A binder for this site on a bacterial CHC2 zinc finger domain-containing protein faces a mixed surface, where acidic and basic side chains lie among small hydrophobic patches. It has to cover the greasy parts without stranding a charge away from water. Our candidate is a nanobody, numbered sequentially along its chain, as is the target. All structures and binding effects here are computed judgments of a predicted interface, not measurements.

Target: MARIPDSEIERLRVEVSLARLVEASGVKLVQRGAEMVGACPFHADDTPSLSVSVAKNLFRCFGCDAGGGPIDWMMKREGVSFRHAVELLR

Starting nanobody: QVQLVESGGGSVQAGGSLRLSCAASGNISIVLTMGWFRQGPGKEREGVASIIDIDGRTYYTDSVKGRFTISQDNAKNTIYLQMNSLKPEDTAMYFCAGFPGGFFGELTEEDYQYWGRGTQVTVSS

Predicted starting complex, target first:
Amino acid sequence: MARIPDSEIERLRVEVSLARLVEASGVKLVQRGAEMVGACPFHADDTPSLSVSVAKNLFRCFGCDAGGGPIDWMMKREGVSFRHAVELLR
Amino acid sequence: QVQLVESGGGSVQAGGSLRLSCAASGNISIVLTMGWFRQGPGKEREGVASIIDIDGRTYYTDSVKGRFTISQDNAKNTIYLQMNSLKPEDTAMYFCAGFPGGFFGELTEEDYQYWGRGTQVTVSS
Repeated sequence: MARIPDSEIERLRVEVSLARLVEASGVKLVQRGAEMVGACPFHADDTPSLSVSVAKNLFRCFGCDAGGGPIDWMMKREGVSFRHAVELLR
Repeated sequence: QVQLVESGGGSVQAGGSLRLSCAASGNISIVLTMGWFRQGPGKEREGVASIIDIDGRTYYTDSVKGRFTISQDNAKNTIYLQMNSLKPEDTAMYFCAGFPGGFFGELTEEDYQYWGRGTQVTVSS
């Protein structure tokens, strides 16, 4: 199985805005200090538990185990492998 | 290029403890999740534990929960597996592995791109 080049992973993590992906998924983000906060789409969430760092381009959820960068968001949102998520973001 | 080198394997009696280390070098900032896998005699390789660099969250396969602890030392670019209350069933080659993505609570071998050569753990009854 072909390995994904390290440079492509680094490029996607820098060039793909996680905040844009999260908002495109229907999650409303609100600025809260240094981070943006919203309702996590990966579990039932009546309170904002999803945190997005624009500076780091990373998310984490305080209500479930979800976290990572734009590739990880795509993996979880689409239910696909890391490799497939990379292909979708190209 | 990421390189992973395991150490700390050996032989121990049932009930004993061992601590495995995995030293990472090269372009290690690309790796967001590190994990331990093991392969026992005549068995397929299975996930044991993983740790996510983002916030230090950990995941364990059920058979090792409460006995094994994964941890990391970012200053040394090293992860550890503390193995307590060892059983003969824990006998295996243990591999350190790296995954460039975040981990969503699953130990998915197919996504791990970086692998060490393994260190043998043998637990005698």

Each round makes one or more swaps in the baseline, the best design so far. In the first, the CDR3 substitution Gly102Thr is predicted to be neutral for affinity. Either residue hydrogen-bonds to the target's Asp72 through its backbone. Elsewhere, new contacts with target Phe82 come with lost salt bridges from CDR2. Glycine stays.

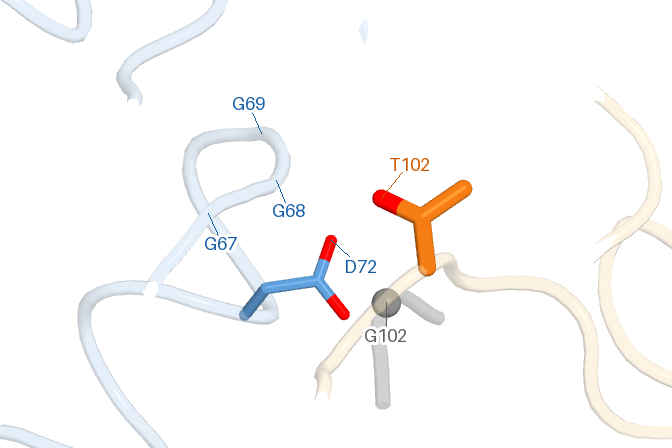
Gly102Thr near target Gly67 to Gly69 and Asp72, with the old side chain gray, the new one orange and target residues blue. Throughout, dashed lines are the polar contacts of just the one model drawn; a bond that most other predictions lack is treated as absent in the text.

Ile30Glu, in CDR1, is likely a setback. Isoleucine lies against the target's Asp6, Ile9 and Glu10, whereas the variant has no reliable docked position. A carboxylate between two acids is a plausible cause.

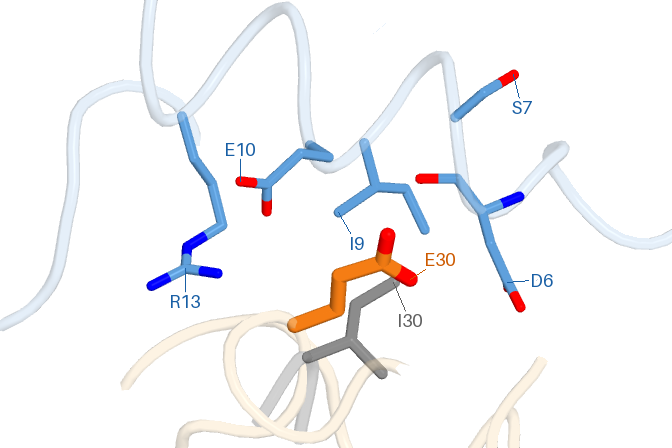
Ile30Glu with target Asp6, Ile9, Glu10 and Arg13.

The short version for Gln113Asn, in CDR3: likely worse binding. Glutamine rests on target Arg3 and hydrogen-bonds to the Ile4 backbone. The shorter amide may not reach, though the complex is too uncertain to tell.

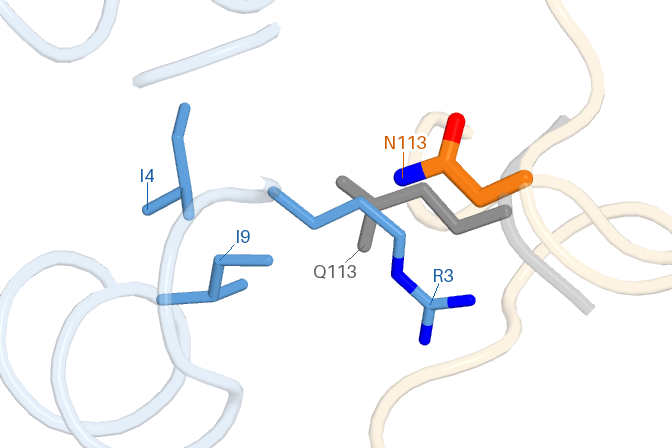
Gln113Asn with target Arg3, Ile4 and Ile9.

The predicted effect of combining Ile30Lys, Ile54Leu and Pro100Trp is detrimental. Besides the CDR1 isoleucine, these disturb CDR2's contact with target Leu58 and Gly68, and a CDR3 proline seated on target Ile9 and Phe82. No dependable pose emerges, and the blame cannot be divided.

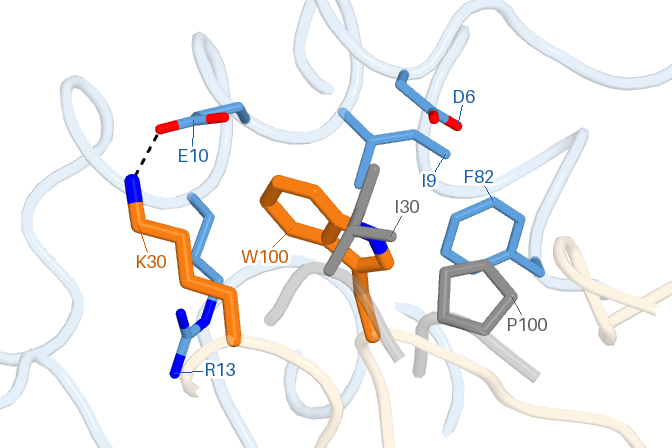
Pro100Trp and Ile30Lys with target Asp6, Ile9, Glu10, Arg13 and Phe82.

With Gly101Thr, Glu110Asp and Gln113Asn together in CDR3, predicted recognition improves over the baseline. Gly101 only grazed the target, while threonine settles against its Met75 and Phe82, and the binder's Tyr112 also reaches Phe82. Position 110 has no lasting contact either way, and Asn113 gives up those glutamine made. The new hydrophobic packing is an attractive explanation, but no swap is isolated. All three carry forward, including one that fared badly alone.

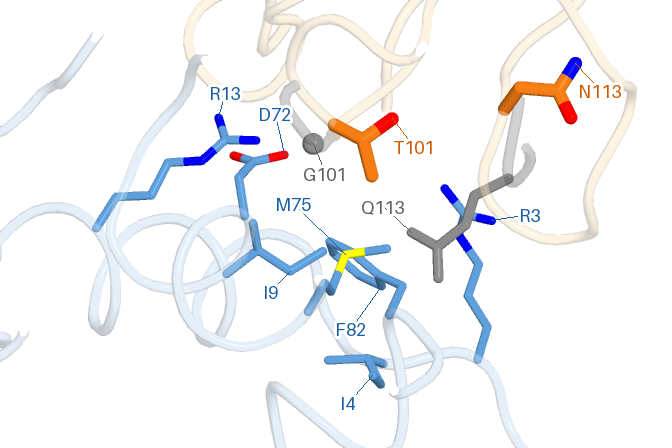
Gly101Thr and Gln113Asn with target Arg3, Ile4, Met75 and Phe82.

The Ile30Leu substitution leaves predicted affinity about the same. Leucine preserves the packing on target Asp6 and Ile9 and the backbone bond to Arg13, and also touches Glu10. An equally large hydrophobe seems to serve here, but the baseline keeps isoleucine.

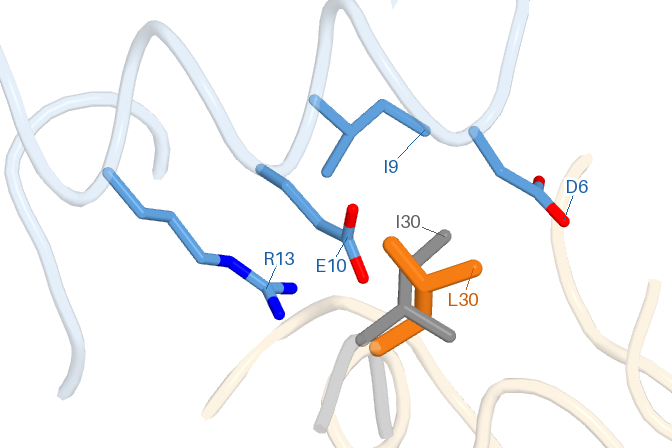
Ile30Leu with target Asp6, Ile9, Glu10 and Arg13.

Asn27Arg with Thr101Ser is likely an improvement. In CDR1, arginine turns a hydrogen bond with target Glu10 into a salt bridge and lies along Asp6 and Ser7, a sensible match for this acidic helix. Ser101 retains target Phe82, lets go of Met75 and hydrogen-bonds to Asp72. Both swaps enter the baseline.

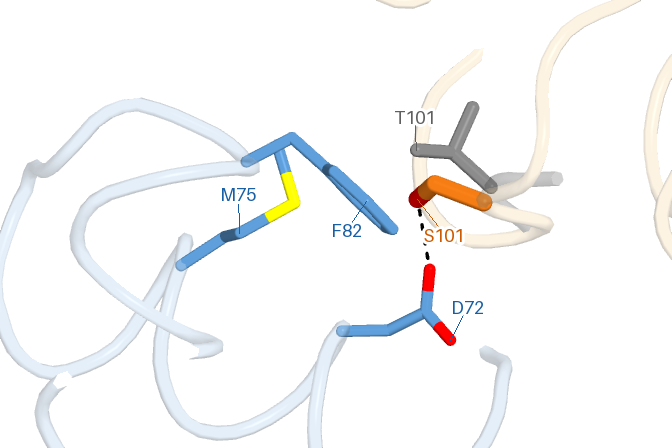
Thr101Ser with target Asp72, Met75 and Phe82.

For Arg57Lys in CDR2, the prediction is weaker binding. Both residues sit near the like charge of target Arg60. Lysine forms a salt bridge with target Asp65 but loses arginine's hydrogen bonds to the backbone of Cys61 and Cys64. The guanidinium, with its wider spread of donors, probably suits this loop better, and it stays.

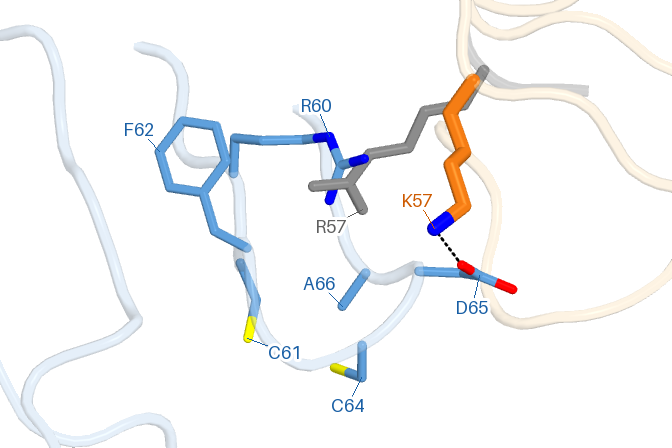
Arg57Lys with target Arg60, Cys61, Cys64 and Asp65.

The computed effect of the reversal Ser101Thr is favorable. The residue gives up target Asp72 and Phe82 and regains Met75, while the binder's Leu32 picks up target Leu58 and Gly68. A methyl against methionine may be worth more than serine's hydrogen bond. Threonine is adopted, and since it beats serine, Arg27 probably drove the earlier paired gain.

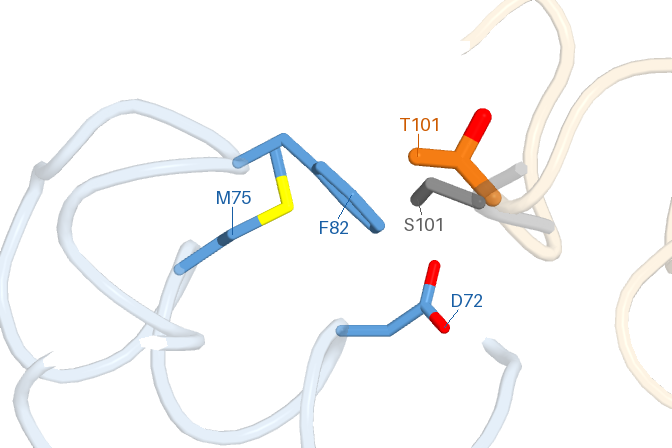
Ser101Thr with target Asp72, Met75 and Phe82.

In the Thr108Arg variant, predicted recognition is far poorer than in the baseline. Neither residue at this CDR3 position holds a steady contact, so direct interactions do not explain it. Neighboring Glu109 does lose its hydrogen bonds to target Ser81 and the Arg83 backbone, hinting that the bulky cation unsettles the loop.

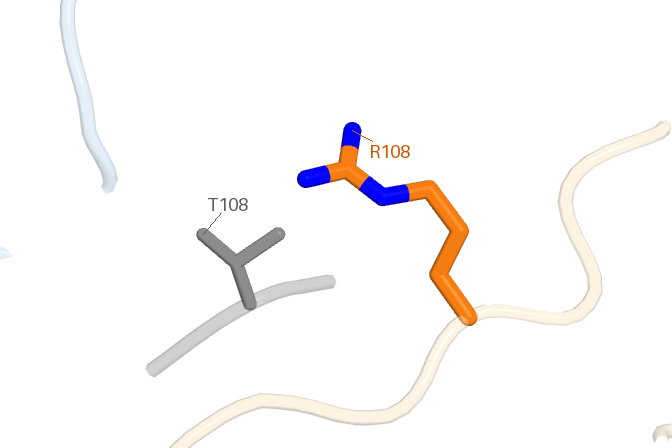
Thr108Arg, with the old binder laid onto the new pose and no target residue close enough to draw.

The paired substitutions Ile30Thr and Asp55Tyr reduce predicted affinity. Thr30 gains a backbone bond to target Arg13 but no longer reaches Ile9. In CDR2, Tyr55 packs on target Phe59 and Arg60 and bonds to their backbone, at the price of aspartate's salt bridge with Arg60. Either loss could be responsible.

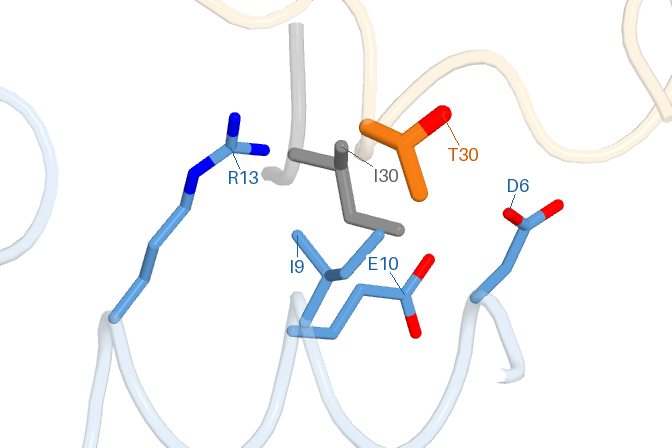
Ile30Thr with target Asp6, Ile9, Glu10 and Arg13.

Glu109Asp with Tyr112Leu, both in CDR3, is likely a major setback. Asp109 makes a salt bridge with target Arg83, but drops glutamate's bonds to Ser81 and the Arg83 backbone. Tyrosine spanned target Arg3, Ile4, Ile9 and Phe82, with hydrogen bonds to the Ile4 backbone and Arg83, while leucine retains only Phe82. Losing that broad ring looks costly, although the swaps are not separated.

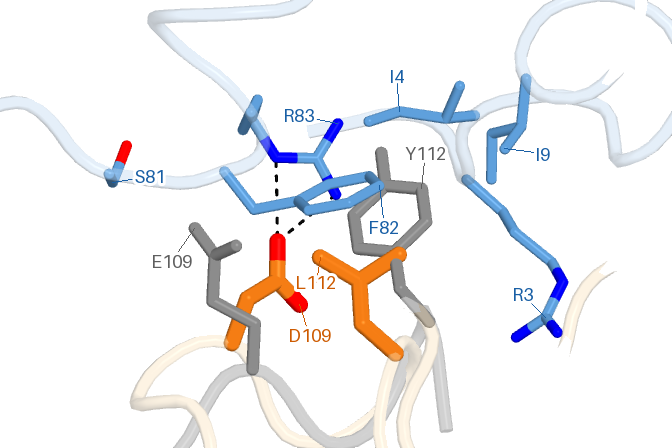
Tyr112Leu and Glu109Asp with target Arg3, Ile4, Ile9 and Ser81 to Arg83.

The short version for Gly102Ser: likely better binding. The backbone bond to target Asp72 persists, and neighboring Thr101 recovers target Phe82. Serine adds no contact of its own, so any benefit may lie in loop shape. Threonine brought no gain here, though that was with a bulkier side chain and an earlier baseline. Ser102 carries forward.

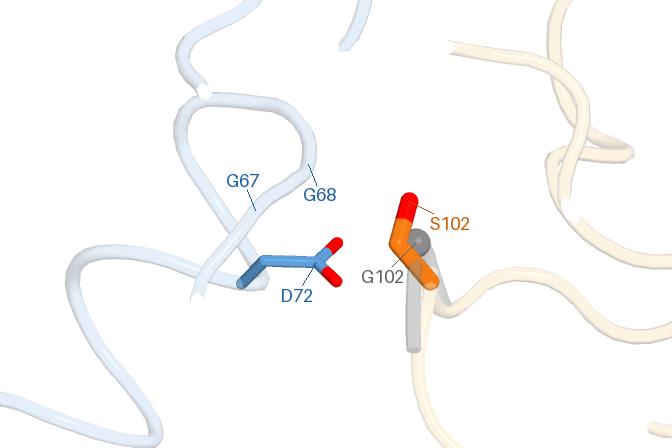
Gly102Ser with target Gly67, Gly68 and Asp72.

The predicted effect of Asp55Glu is strongly detrimental. In this baseline aspartate simply packs against target Arg60, and glutamate finds no stable partner. CDR3 also loses contacts with target Asp72 and Phe82. Keeping the charge is not enough, which suggests that length matters.

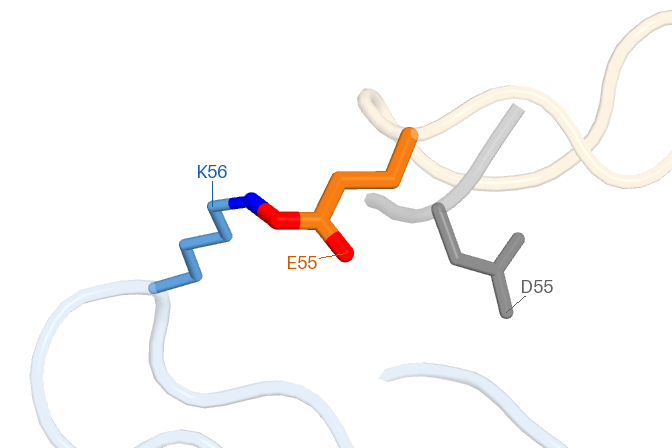
Asp55Glu and target Lys56, with the old binder laid onto the new pose.

With Ile30Leu, Ile54Ser and Thr108Arg combined, modelled recognition is far poorer. Leu30 misses target Ile9 this time, Ser54 abandons Leu58 and Gly67, and Arg108 loses the Phe82 contact that threonine now makes. Arg108 was already damaging alone, so we cannot tell what the others cost.

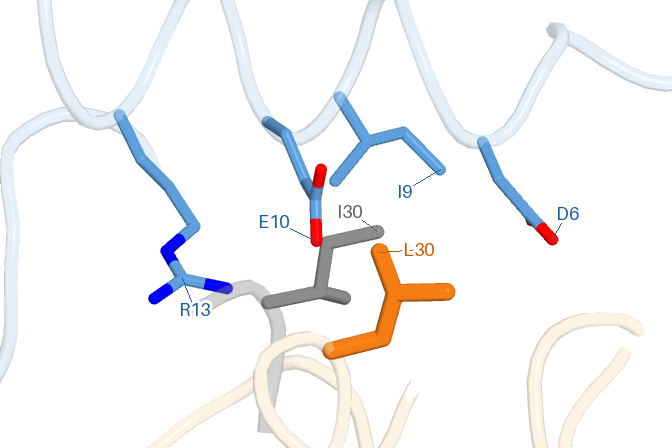
Ile30Leu with target Asp6, Ile9, Glu10 and Arg13.

The Tyr114Gln substitution, at the end of CDR3, lowers predicted affinity. Tyrosine hydrogen-bonds to target Arg3 and Asp6 and rests on the latter, whereas glutamine only brushes Arg3. The ring presumably supplies reach and surface that a flexible amide cannot.

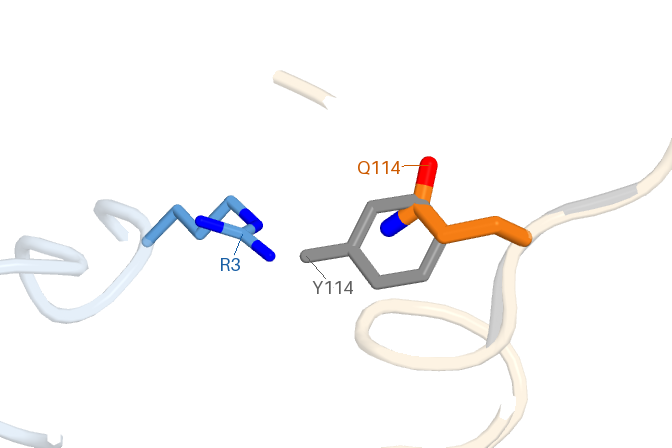
Tyr114Gln and target Arg3, with the old binder laid onto the new pose.

Asp55Gln is likely a large step backward. Glutamine leaves target Arg60 for a hydrogen bond to the Asp65 backbone, and the binder's Phe103 comes off target Asp72. Charged or neutral, a side chain one carbon longer seems to fit poorly here.

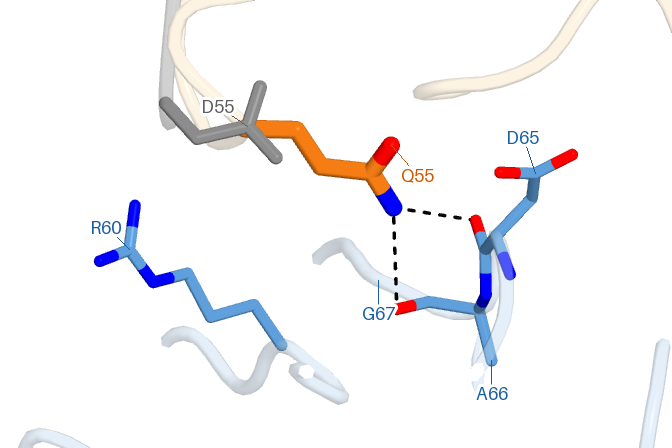
Asp55Gln with target Arg60 and Asp65 to Gly67.

For Ile30Val, expect much weaker binding. Valine still touches target Asp6 and Glu10 and gains the backbone bond to Arg13, but falls short of Ile9, as threonine did. Contacts also slip in CDR2 and CDR3, so the missing carbon may help seat the whole nanobody.

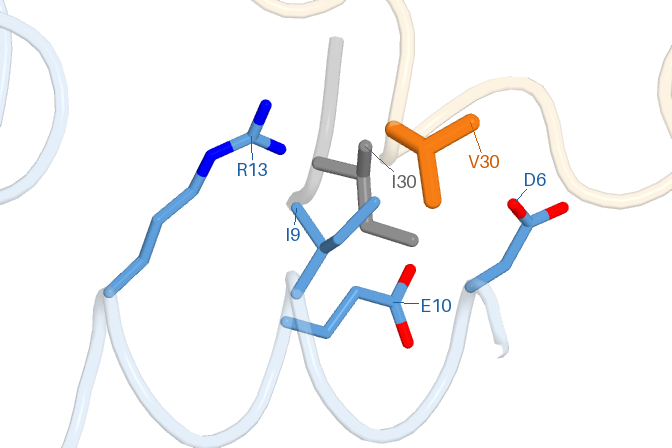
Ile30Val with target Asp6, Ile9, Glu10 and Arg13.

The computed effect of Tyr112His is neutral. Histidine loses target Ile9 and tyrosine's hydrogen bonds, but still covers Arg3, Ile4 and Phe82 and adds a backbone bond to Arg3. A flat ring may be the main requirement. The baseline keeps tyrosine.

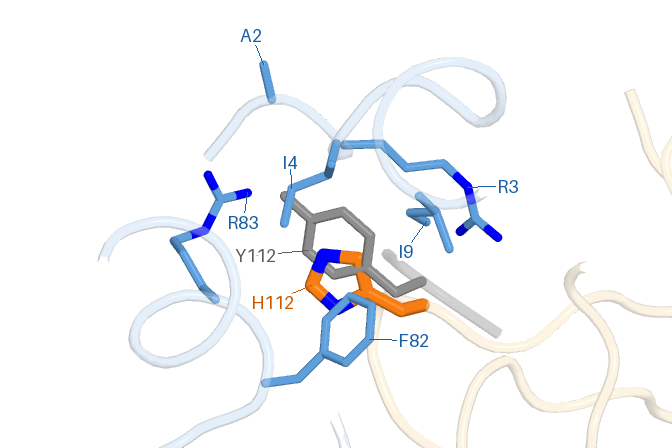
Tyr112His with target Arg3, Ile4, Ile9, Phe82 and Arg83.

The best design is therefore the baseline established by Gly102Ser, which also carries Asn27Arg, Gly101Thr, Glu110Asp and Gln113Asn. It is predicted to bind far better than the starting nanobody, with a confidently modelled interface.

Final nanobody: QVQLVESGGGSVQAGGSLRLSCAASGRISIVLTMGWFRQGPGKEREGVASIIDIDGRTYYTDSVKGRFTISQDNAKNTIYLQMNSLKPEDTAMYFCAGFPTSFFGELTEDDYNYWGRGTQVTVSS

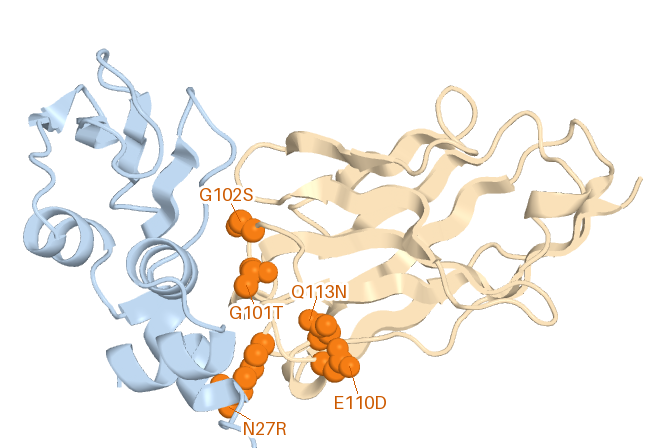
The final complex, with the target pale blue, the binder pale orange and side chains that differ from the start as orange spheres.

Against the target's Asp6 to Glu10 helix, the predictions favor arginine at binder position 27, isoleucine or perhaps leucine at 30 to reach Ile9, and tyrosine at 114. In CDR2 they favor the short Asp55 beside target Arg60 and Arg57 by the Asp65 loop, with Ile54 retained on target Leu58, though it was never changed alone. In CDR3 they favor Thr101 on target Met75 and Phe82, Ser102 by Asp72, and a ring at 112 spanning target Arg3, Ile4 and Phe82. The binder's Glu109 ties down target Ser81 and Arg83, although its separate worth is untested. They disfavor shrinking position 30 or making it acidic, lengthening 55, lysine at 57, arginine at 108, and giving up the rings at 112 and 114. A new salt bridge or hydrogen bond is no guarantee of a predicted gain when it displaces existing contacts.